Designing a nanobody against a Pseudomonas fimbrial protein

The target, a Pseudomonas fimbrial protein: MYIELDGIDGSKPTVPAQGRFSLTSASDADGVEIQLLRGDTSNPMPLQAEVRMKPVEIGITRLDFYARYYQSSPIVKPGSAEGALSFTVSYK

The starting binder, a nanobody: QVQLVESGGGLVQAGGSLRLSCAASGFTVEDAVGYWYRQAPGKEREWVAAITRSGGRTRYADSVKGRFTISRDNAKNTVYLQMNSLKPEDTAVYYCNVLELIDDYYSDDYWGQGTQVTVSA

In silico complex, binder last:
Amino acid sequence: MYIELDGIDGSKPTVPAQGRFSLTSASDADGVEIQLLRGDTSNPMPLQAEVRMKPVEIGITRLDFYARYYQSSPIVKPGSAEGALSFTVSYK
Amino acid sequence: QVQLVESGGGLVQAGGSLRLSCAASGFTVEDAVGYWYRQAPGKEREWVAAITRSGGRTRYADSVKGRFTISRDNAKNTVYLQMNSLKPEDTAVYYCNVLELIDDYYSDDYWGQGTQVTVSA
């Protein structure tokens, strides 16, 4: 099972190789972005790349992710801080 | 050792074109996802373009869509950025970034040293 991720709703890739993307357009905060990590390894979850997740299994397949805020500017403006990603699942 | 070397930058008039090259050694770009970024003076580095390992899928930042094209030549182990209809706001140092996937899992990513592009009005 493979996943490819991209930003939506104003979230844009910043360092996609490292799973980093900007906040949504609706967010009030500034100077921060978000990094997505694999739940099983804590390695970056790249955007705009097909990444292998798990073998296909009978029943429910659980995919775990972590997200953390990443300071992108020396000055952080507090506020709402939202990220949005679209994902495509493919079976090969 | 792994090296990425960008070339093809320079001074060009607005409306002109440049082709940037990112030549890799120490690994094969065929097995990698290619990215281009840029950084203007006093600004943060921003993502510009991406090309999947399969080579059939490309992505672009809104500011460059329709003007820039990312591509690869696996025989030359090189990723390219064709930049057309250049504007003064495209002035920046351009960086190649290559993501290595081993068995389709994240392994590592590599950066080039950058190449300067200057677009005069």

The site is mostly loops, chiefly target K12 to Q18 and P44 to E50, bordered by strand residues including Y2, E4, D6, V51 and R52. Binder Y35, in CDR1, rests against target P16 and A17 and hydrogen bonds to the backbone of target L47. CDR2 arginines pair with target E4 and D6, while CDR3 reaches target Q18, P46 and R52. Numbering is sequential along each chain, with no antibody scheme. All structures and binding changes here are computed predictions, unconfirmed by measurement.

The first mutant carries S to L at position 54, L to F at position 101 and S to Y at position 107. With the starting design as the baseline, it raises predicted affinity. The old residues make little steady contact. Now binder L54 lies against target Y2 and E50, bonding to the latter through its backbone, and binder F101 meets target V51. Binder Y107 covers target P46 and hydrogen bonds to the target's P44 backbone. Larger side chains plausibly bury more surface, though none can be credited alone. This becomes the running best.

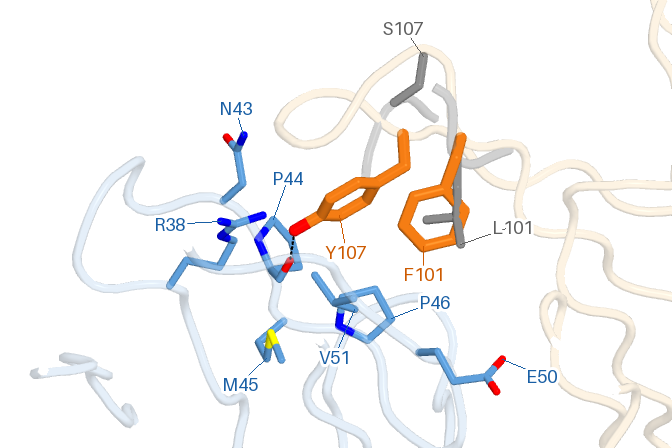
S to Y at position 107 and L to F at position 101, with old side chains gray, new ones orange, and target residues including P44, P46 and V51 blue. Throughout, dashed lines are the polar contacts of just the one model drawn; only those that persist from model to model count as bonds in the text.

Relative to the running best, Y to L at position 35, F to Y at position 101 and Y to F at position 107 make a far poorer predicted binder. No reliable complex emerges, so the new contacts are unknown. The hydroxyls lost from binder Y35 and Y107 may matter, since both residues had bonded to target backbone.

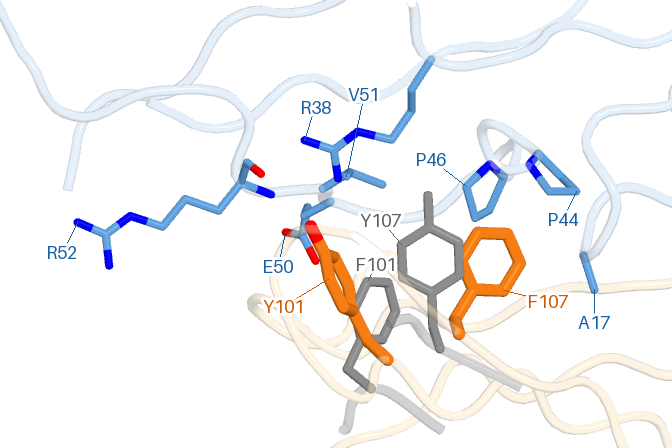
Y to F at position 107 and F to Y at position 101, overlaid on the earlier pose near target P44, P46 and V51.

For Y to W at position 35, L to H at position 54 and D to K at position 109, the computed consequence is a large loss of binding, with no dependable pose. Binder D109 had touched target A17 and hydrogen bonded to target Q18. Lysine reverses its charge, and tryptophan may be too bulky beside target P16.

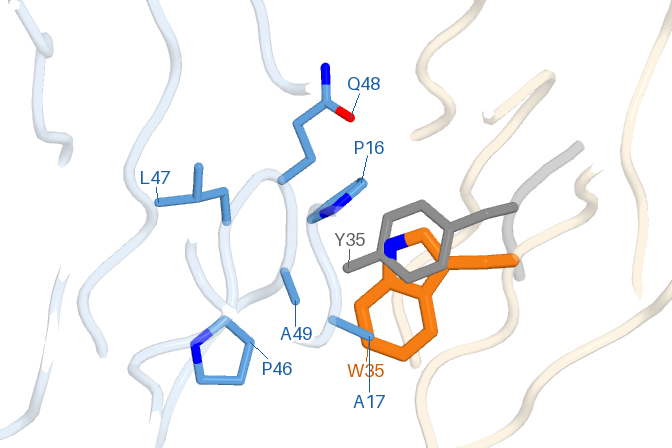
Y to W at position 35, with target P16, A17 and L47.

With Y to L at position 35 and Y to V at position 105, the predicted binding outlook is strongly negative. Binder Y105 had leaned on target T41, its backbone bonding to target N43. Removing both rings may leave gaps, but the mutant cannot be placed reliably.

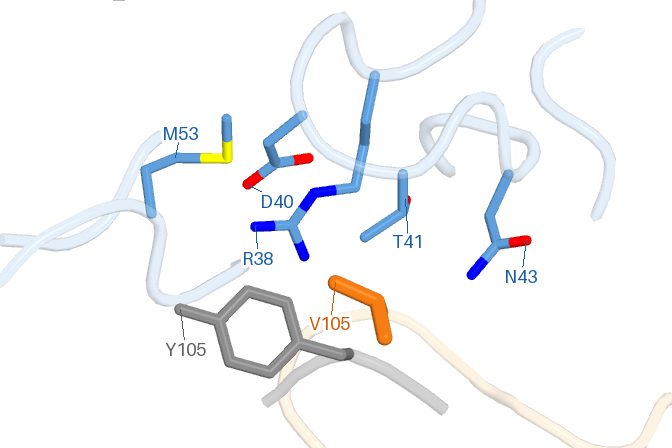
Y to V at position 105, overlaid on the earlier pose near target T41 and N43.

Against the running best, Y to F at position 35, T to S at position 52 and Y to F at position 105 sharply lower predicted affinity. These conservative replacements leave the pose uncertain. Phenylalanine cannot make binder Y35's hydroxyl bond to target L47, and serine trims binder T52, which had touched and bonded to target E50.

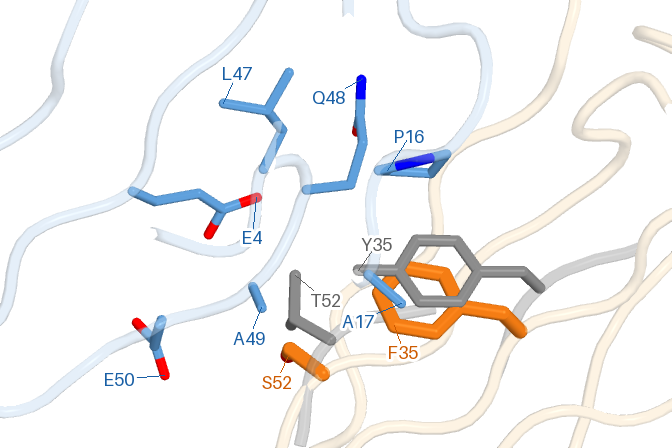
Y to F at position 35 and T to S at position 52, with target P16, L47 and E50.

L to Q at position 99 and D to G at position 104 make a much poorer binder in prediction. The pose is unresolved even with binder Y35 intact. Glutamine puts a polar group where binder L99 met target P46. Glycine removes the side chain lying against target R52 and may loosen CDR3.

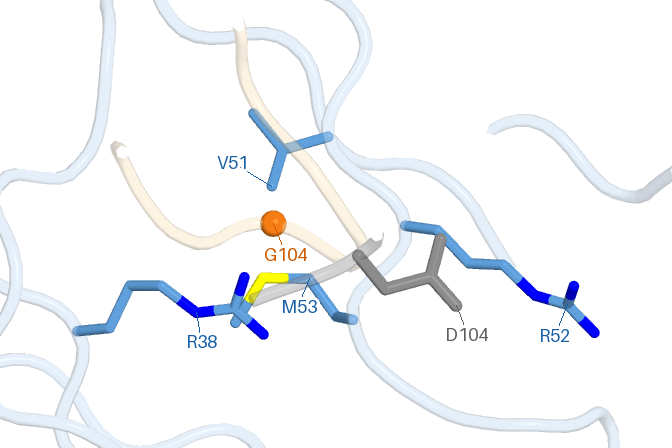
D to G at position 104, overlaid on the earlier pose near target R38 and R52.

For L to K at position 99, F to M at position 101 and D to L at position 109, the expected consequence is a large loss in complex formation. Without a trustworthy structure, we can only infer that lysine suits nonpolar target P46 poorly, methionine covers target V51 differently, and leucine forfeits the bond to target Q18.

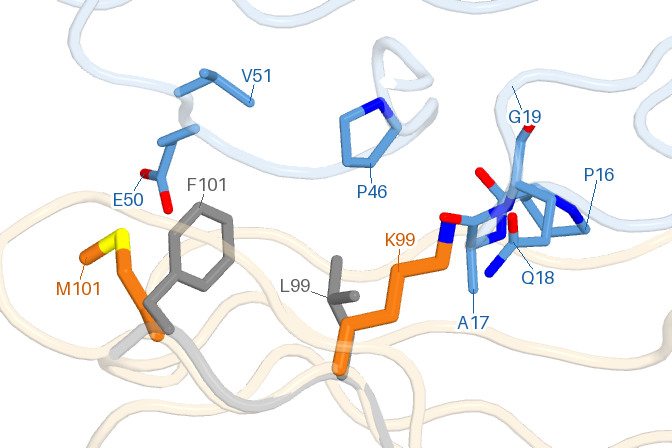
L to K at position 99 and F to M at position 101, overlaid on the earlier pose near target P46 and V51.

With Y to D at position 35, R to S at position 53 and Y to E at position 105, the modelled outlook is strongly negative, and no convincing pose appears. Binder R53 had hydrogen bonded to target E50. Carboxylates, which are costly to bury, replace the rings against target P16 and T41.

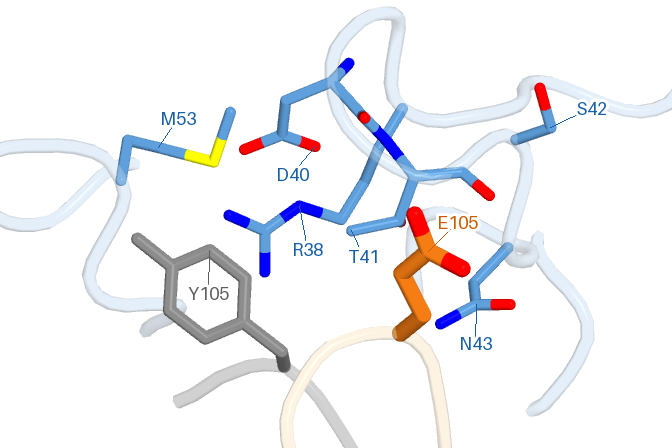
Y to E at position 105, overlaid on the earlier pose near target D40, T41 and N43.

With the running best as the baseline, Y to F at position 105 and Y to F at position 107 lower predicted affinity. Binder F107 still covers target P46 but loses the bond to target P44, and binder F105 shifts from target T41 to R38. Some CDR2 bonds to target E50 also disappear. Since a pose survives, these replacements alone probably do not explain the earlier large losses that included them.

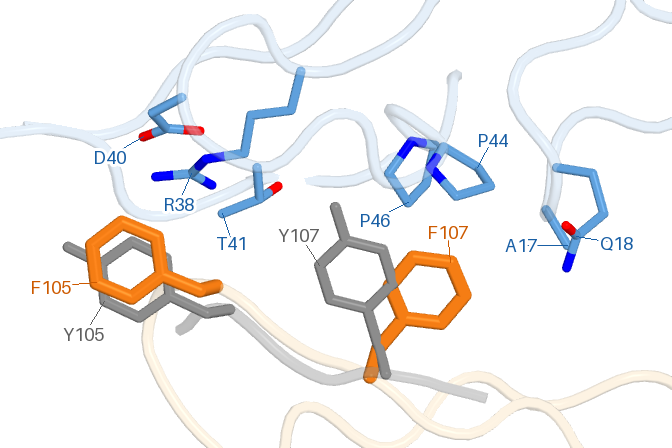
Y to F at positions 105 and 107, with target R38, T41, P44 and P46.

Y to V at position 35, R to I at position 53 and D to Y at position 104 make a far weaker predicted binder, whose placement is uncertain. Valine cannot reproduce the tyrosine's bond to target L47, and the other replacements may disturb contacts with target E50 and R52.

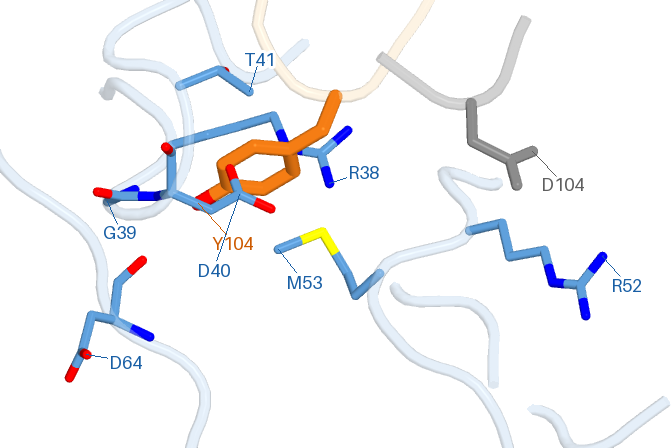
D to Y at position 104, overlaid on the earlier pose near target R38 and R52.

For Y to V at position 35, A to R at position 50 and G to R at position 55, the computed result is a large loss of binding, without a credible pose. Binder A50 had fitted against target Q48, and binder G55 had grazed target E50. Arginines may crowd these spots, compounding the missing tyrosine.

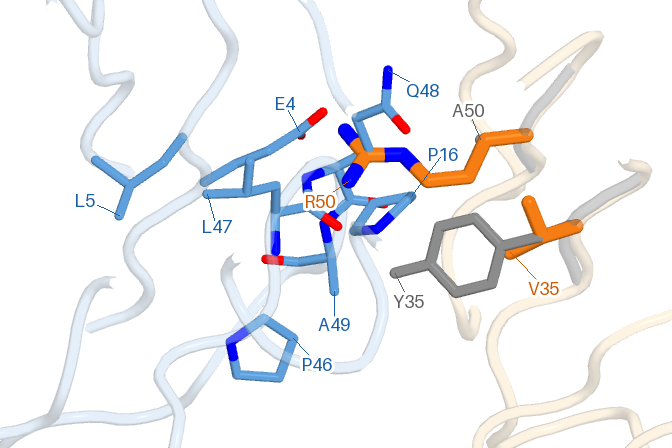
Y to V at position 35 and A to R at position 50, overlaid on the earlier pose near target P16, L47 and Q48.

With Y to S at position 35 and D to V at position 109, the predicted outlook is very poor, and the complex is unresolved. Serine keeps a hydroxyl but is probably too short to reach target L47. Valine's side chain cannot hydrogen bond to target Q18.

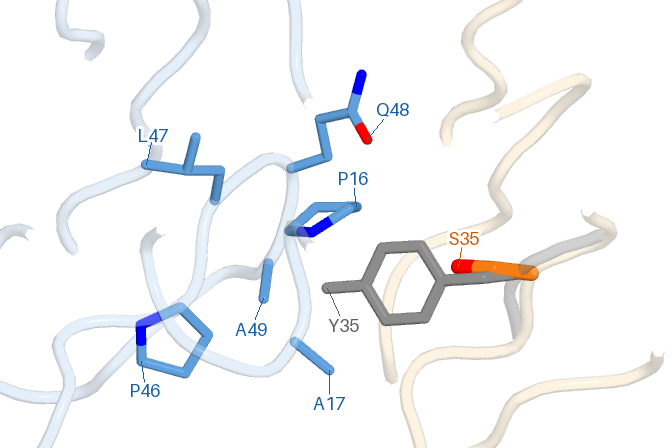
Y to S at position 35, overlaid on the earlier pose near target P16, A17 and L47.

Against the running best, Y to S at position 35 and D to E at position 104 greatly lower expected affinity, again leaving no reliable pose. Glutamate preserves the charge beside target R52, so suspicion falls mainly on losing binder Y35, although that replacement is not isolated.

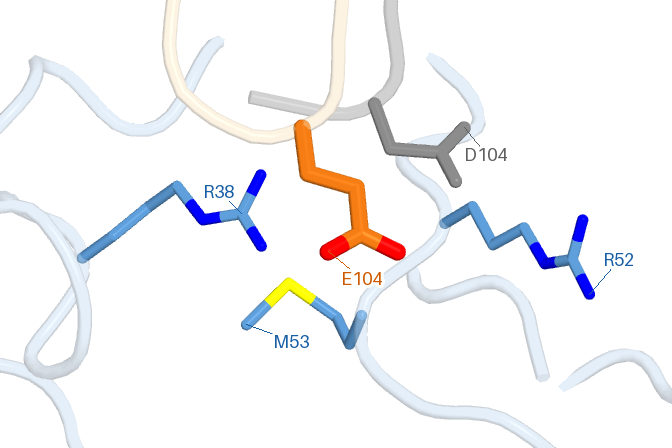
D to E at position 104, overlaid on the earlier pose near target R38 and R52.

T to Y at position 52 and D to Q at position 109 make a poorer predicted binder. Binder Y52 spreads over target Q48 to E50 and bonds to target E4, but binder positions 52 to 54 lose hydrogen bonds to target E50. Binder Q109 touches target Q18 without bonding. The added surface apparently does not repay the lost bonds.

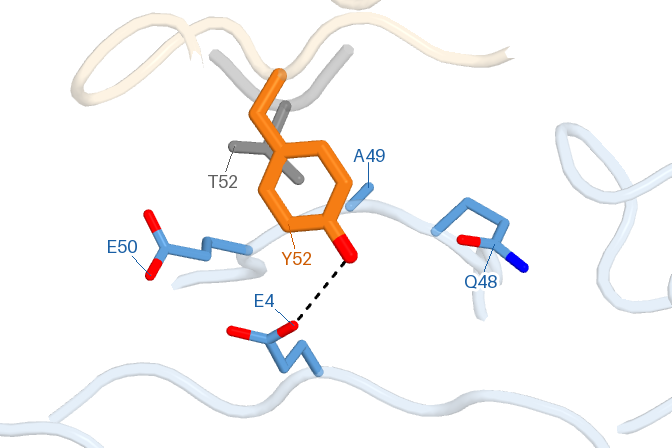
T to Y at position 52, with target E4, Q48, A49 and E50.

For V to T at position 33 and G to E at position 55, the computed consequence is a gain in binding. Binder T33 sits against target A49, as valine did. Where glycine made scant contact, binder E55 forms a salt bridge with target K92 and bonds through its backbone to target E50. It is the likelier contributor, though untested alone. Both replacements join the running best.

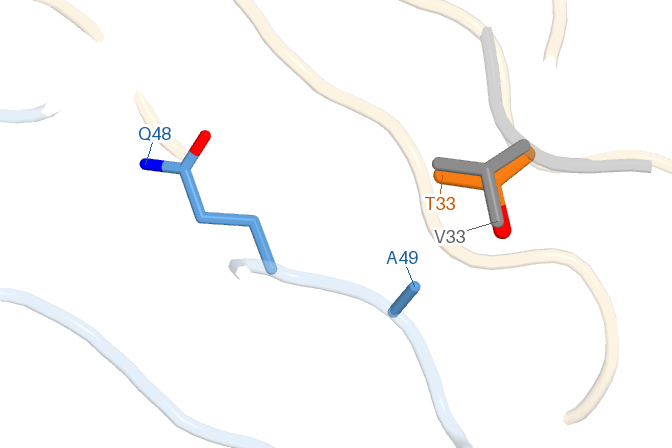
V to T at position 33, with target Q48 and A49.

With E to S at position 30, G to S at position 34 and E to R at position 100, the predicted outlook is positive. None of these positions holds a steady target contact before or after. Elsewhere, binder L99 gains target A17 while binder F101 and Y105 shed some packing, so the contacts do not explain the gain. This mutant becomes the running best.

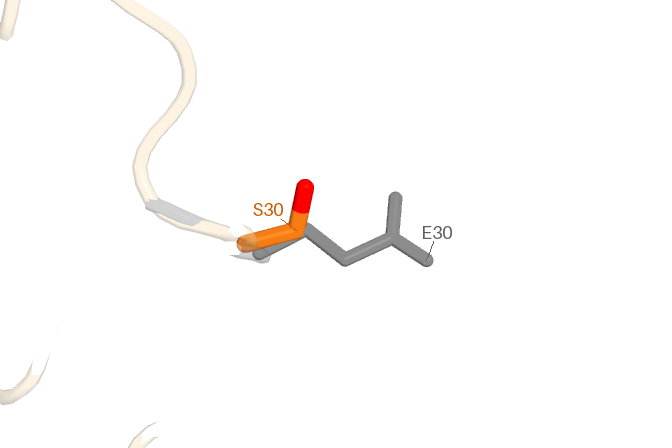
E to S at position 30, with no target residue near enough to draw.

From this new baseline, R to Q at position 59, L to I at position 99 and D to N at position 109 lower predicted affinity. Binder I99 keeps leucine's contacts. Binder Q59, however, loses the salt bridges to target E4 and D6, and binder N109 only brushes target A17 and Q18. Removing these charges probably outweighs a salt bridge gained between binder D62 and target K12.

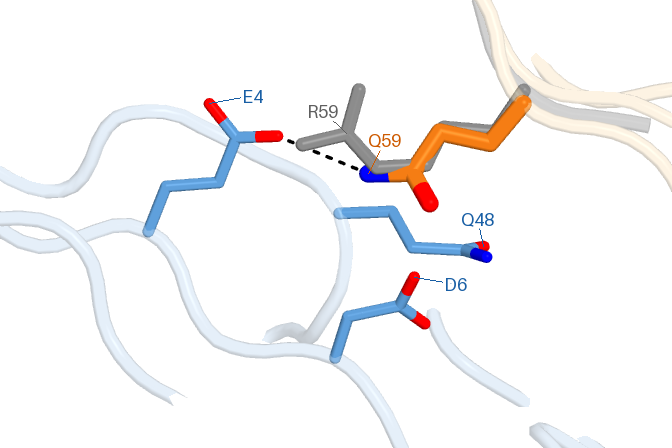
R to Q at position 59, with target E4, D6 and Q48.

Relative to the running best, N to Y at position 97 and D to F at position 109 make a far poorer predicted binder. Binder position 97, previously marginal, takes over the contact with target A17 and the bond to target Q18, while binder F109 hardly engages. Binder L99 also leaves target A17. This near exchange of contacts does not readily explain so large a loss.

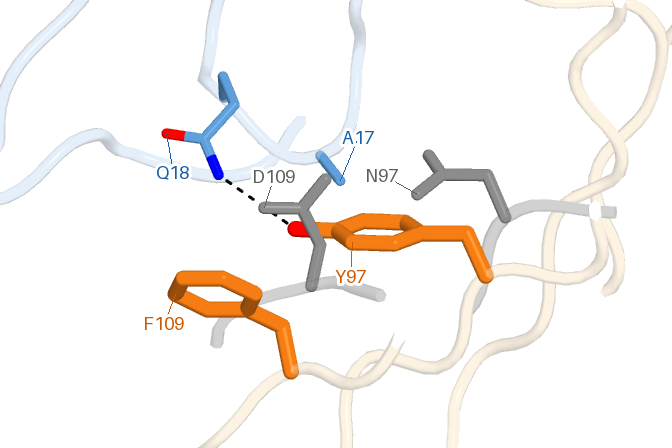
D to F at position 109 and N to Y at position 97, with target A17 and Q18.

For T to I at position 52 and R to L at position 57, the expected consequence is a large loss of binding. Binder I52 touches more surface, but positions 52 to 54 again lose hydrogen bonds to target E50. Binder L57 gives up the salt bridge to target E4, and binder E55 now lies near target E50, where like charges may repel.

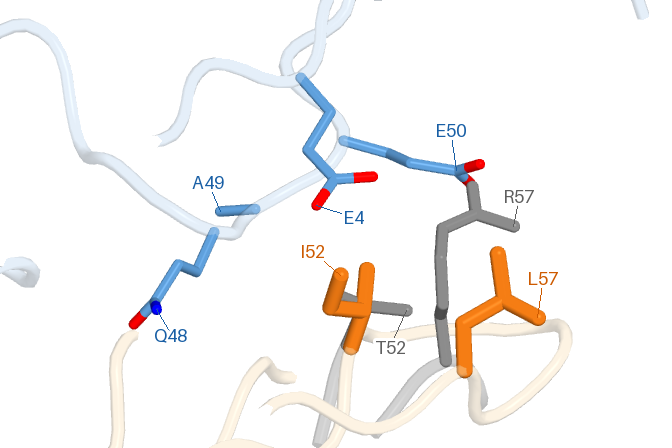
T to I at position 52 and R to L at position 57, with target E4 and E50.

The overall best is the sixteenth mutant, predicted to bind far better than the start. It carries the new binder residues S30, T33, S34, L54, E55, R100, F101 and Y107.

Its sequence: QVQLVESGGGLVQAGGSLRLSCAASGFTVSDATSYWYRQAPGKEREWVAAITRLEGRTRYADSVKGRFTISRDNAKNTVYLQMNSLKPEDTAVYYCNVLRFIDDYYYDDYWGQGTQVTVSA

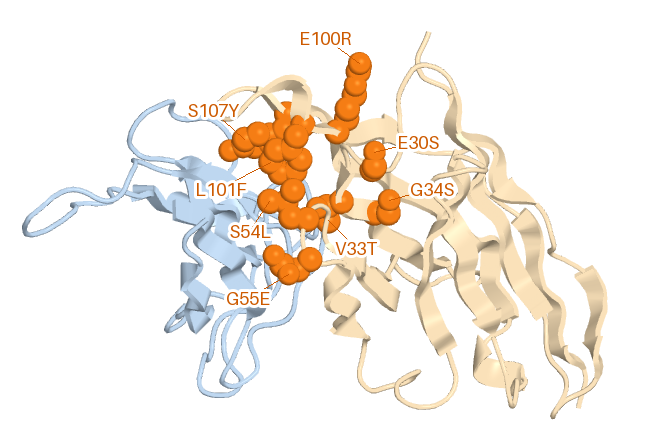
The whole final complex, with the target pale blue, the binder pale orange and side chains that differ from the start as orange spheres.

What does this target want from a binder? The predictions favor tyrosines at binder positions 35 and 107, each laying a ring on a target proline and bonding to nearby backbone. They favor nonpolar side chains at positions 54, 99 and 101, against target Y2, P46 and V51. Binder Y37 and W47 add framework packing around target P16, though neither is varied.

On the polar side, the predictions favor a small hydroxyl residue, binder T52, with the neighboring CDR2 backbone bonded to target E50. They also favor binder R57 and R59 facing acidic target E4 and D6, and binder carboxylates E55, D104 and D109 facing target K92, R52 and Q18, respectively.

They disfavor replacing binder Y35 or D109 even conservatively, enlarging position 52, making position 99 polar, or neutralizing R57 or R59. Because every mutant combines replacements, each of these preferences remains an inference.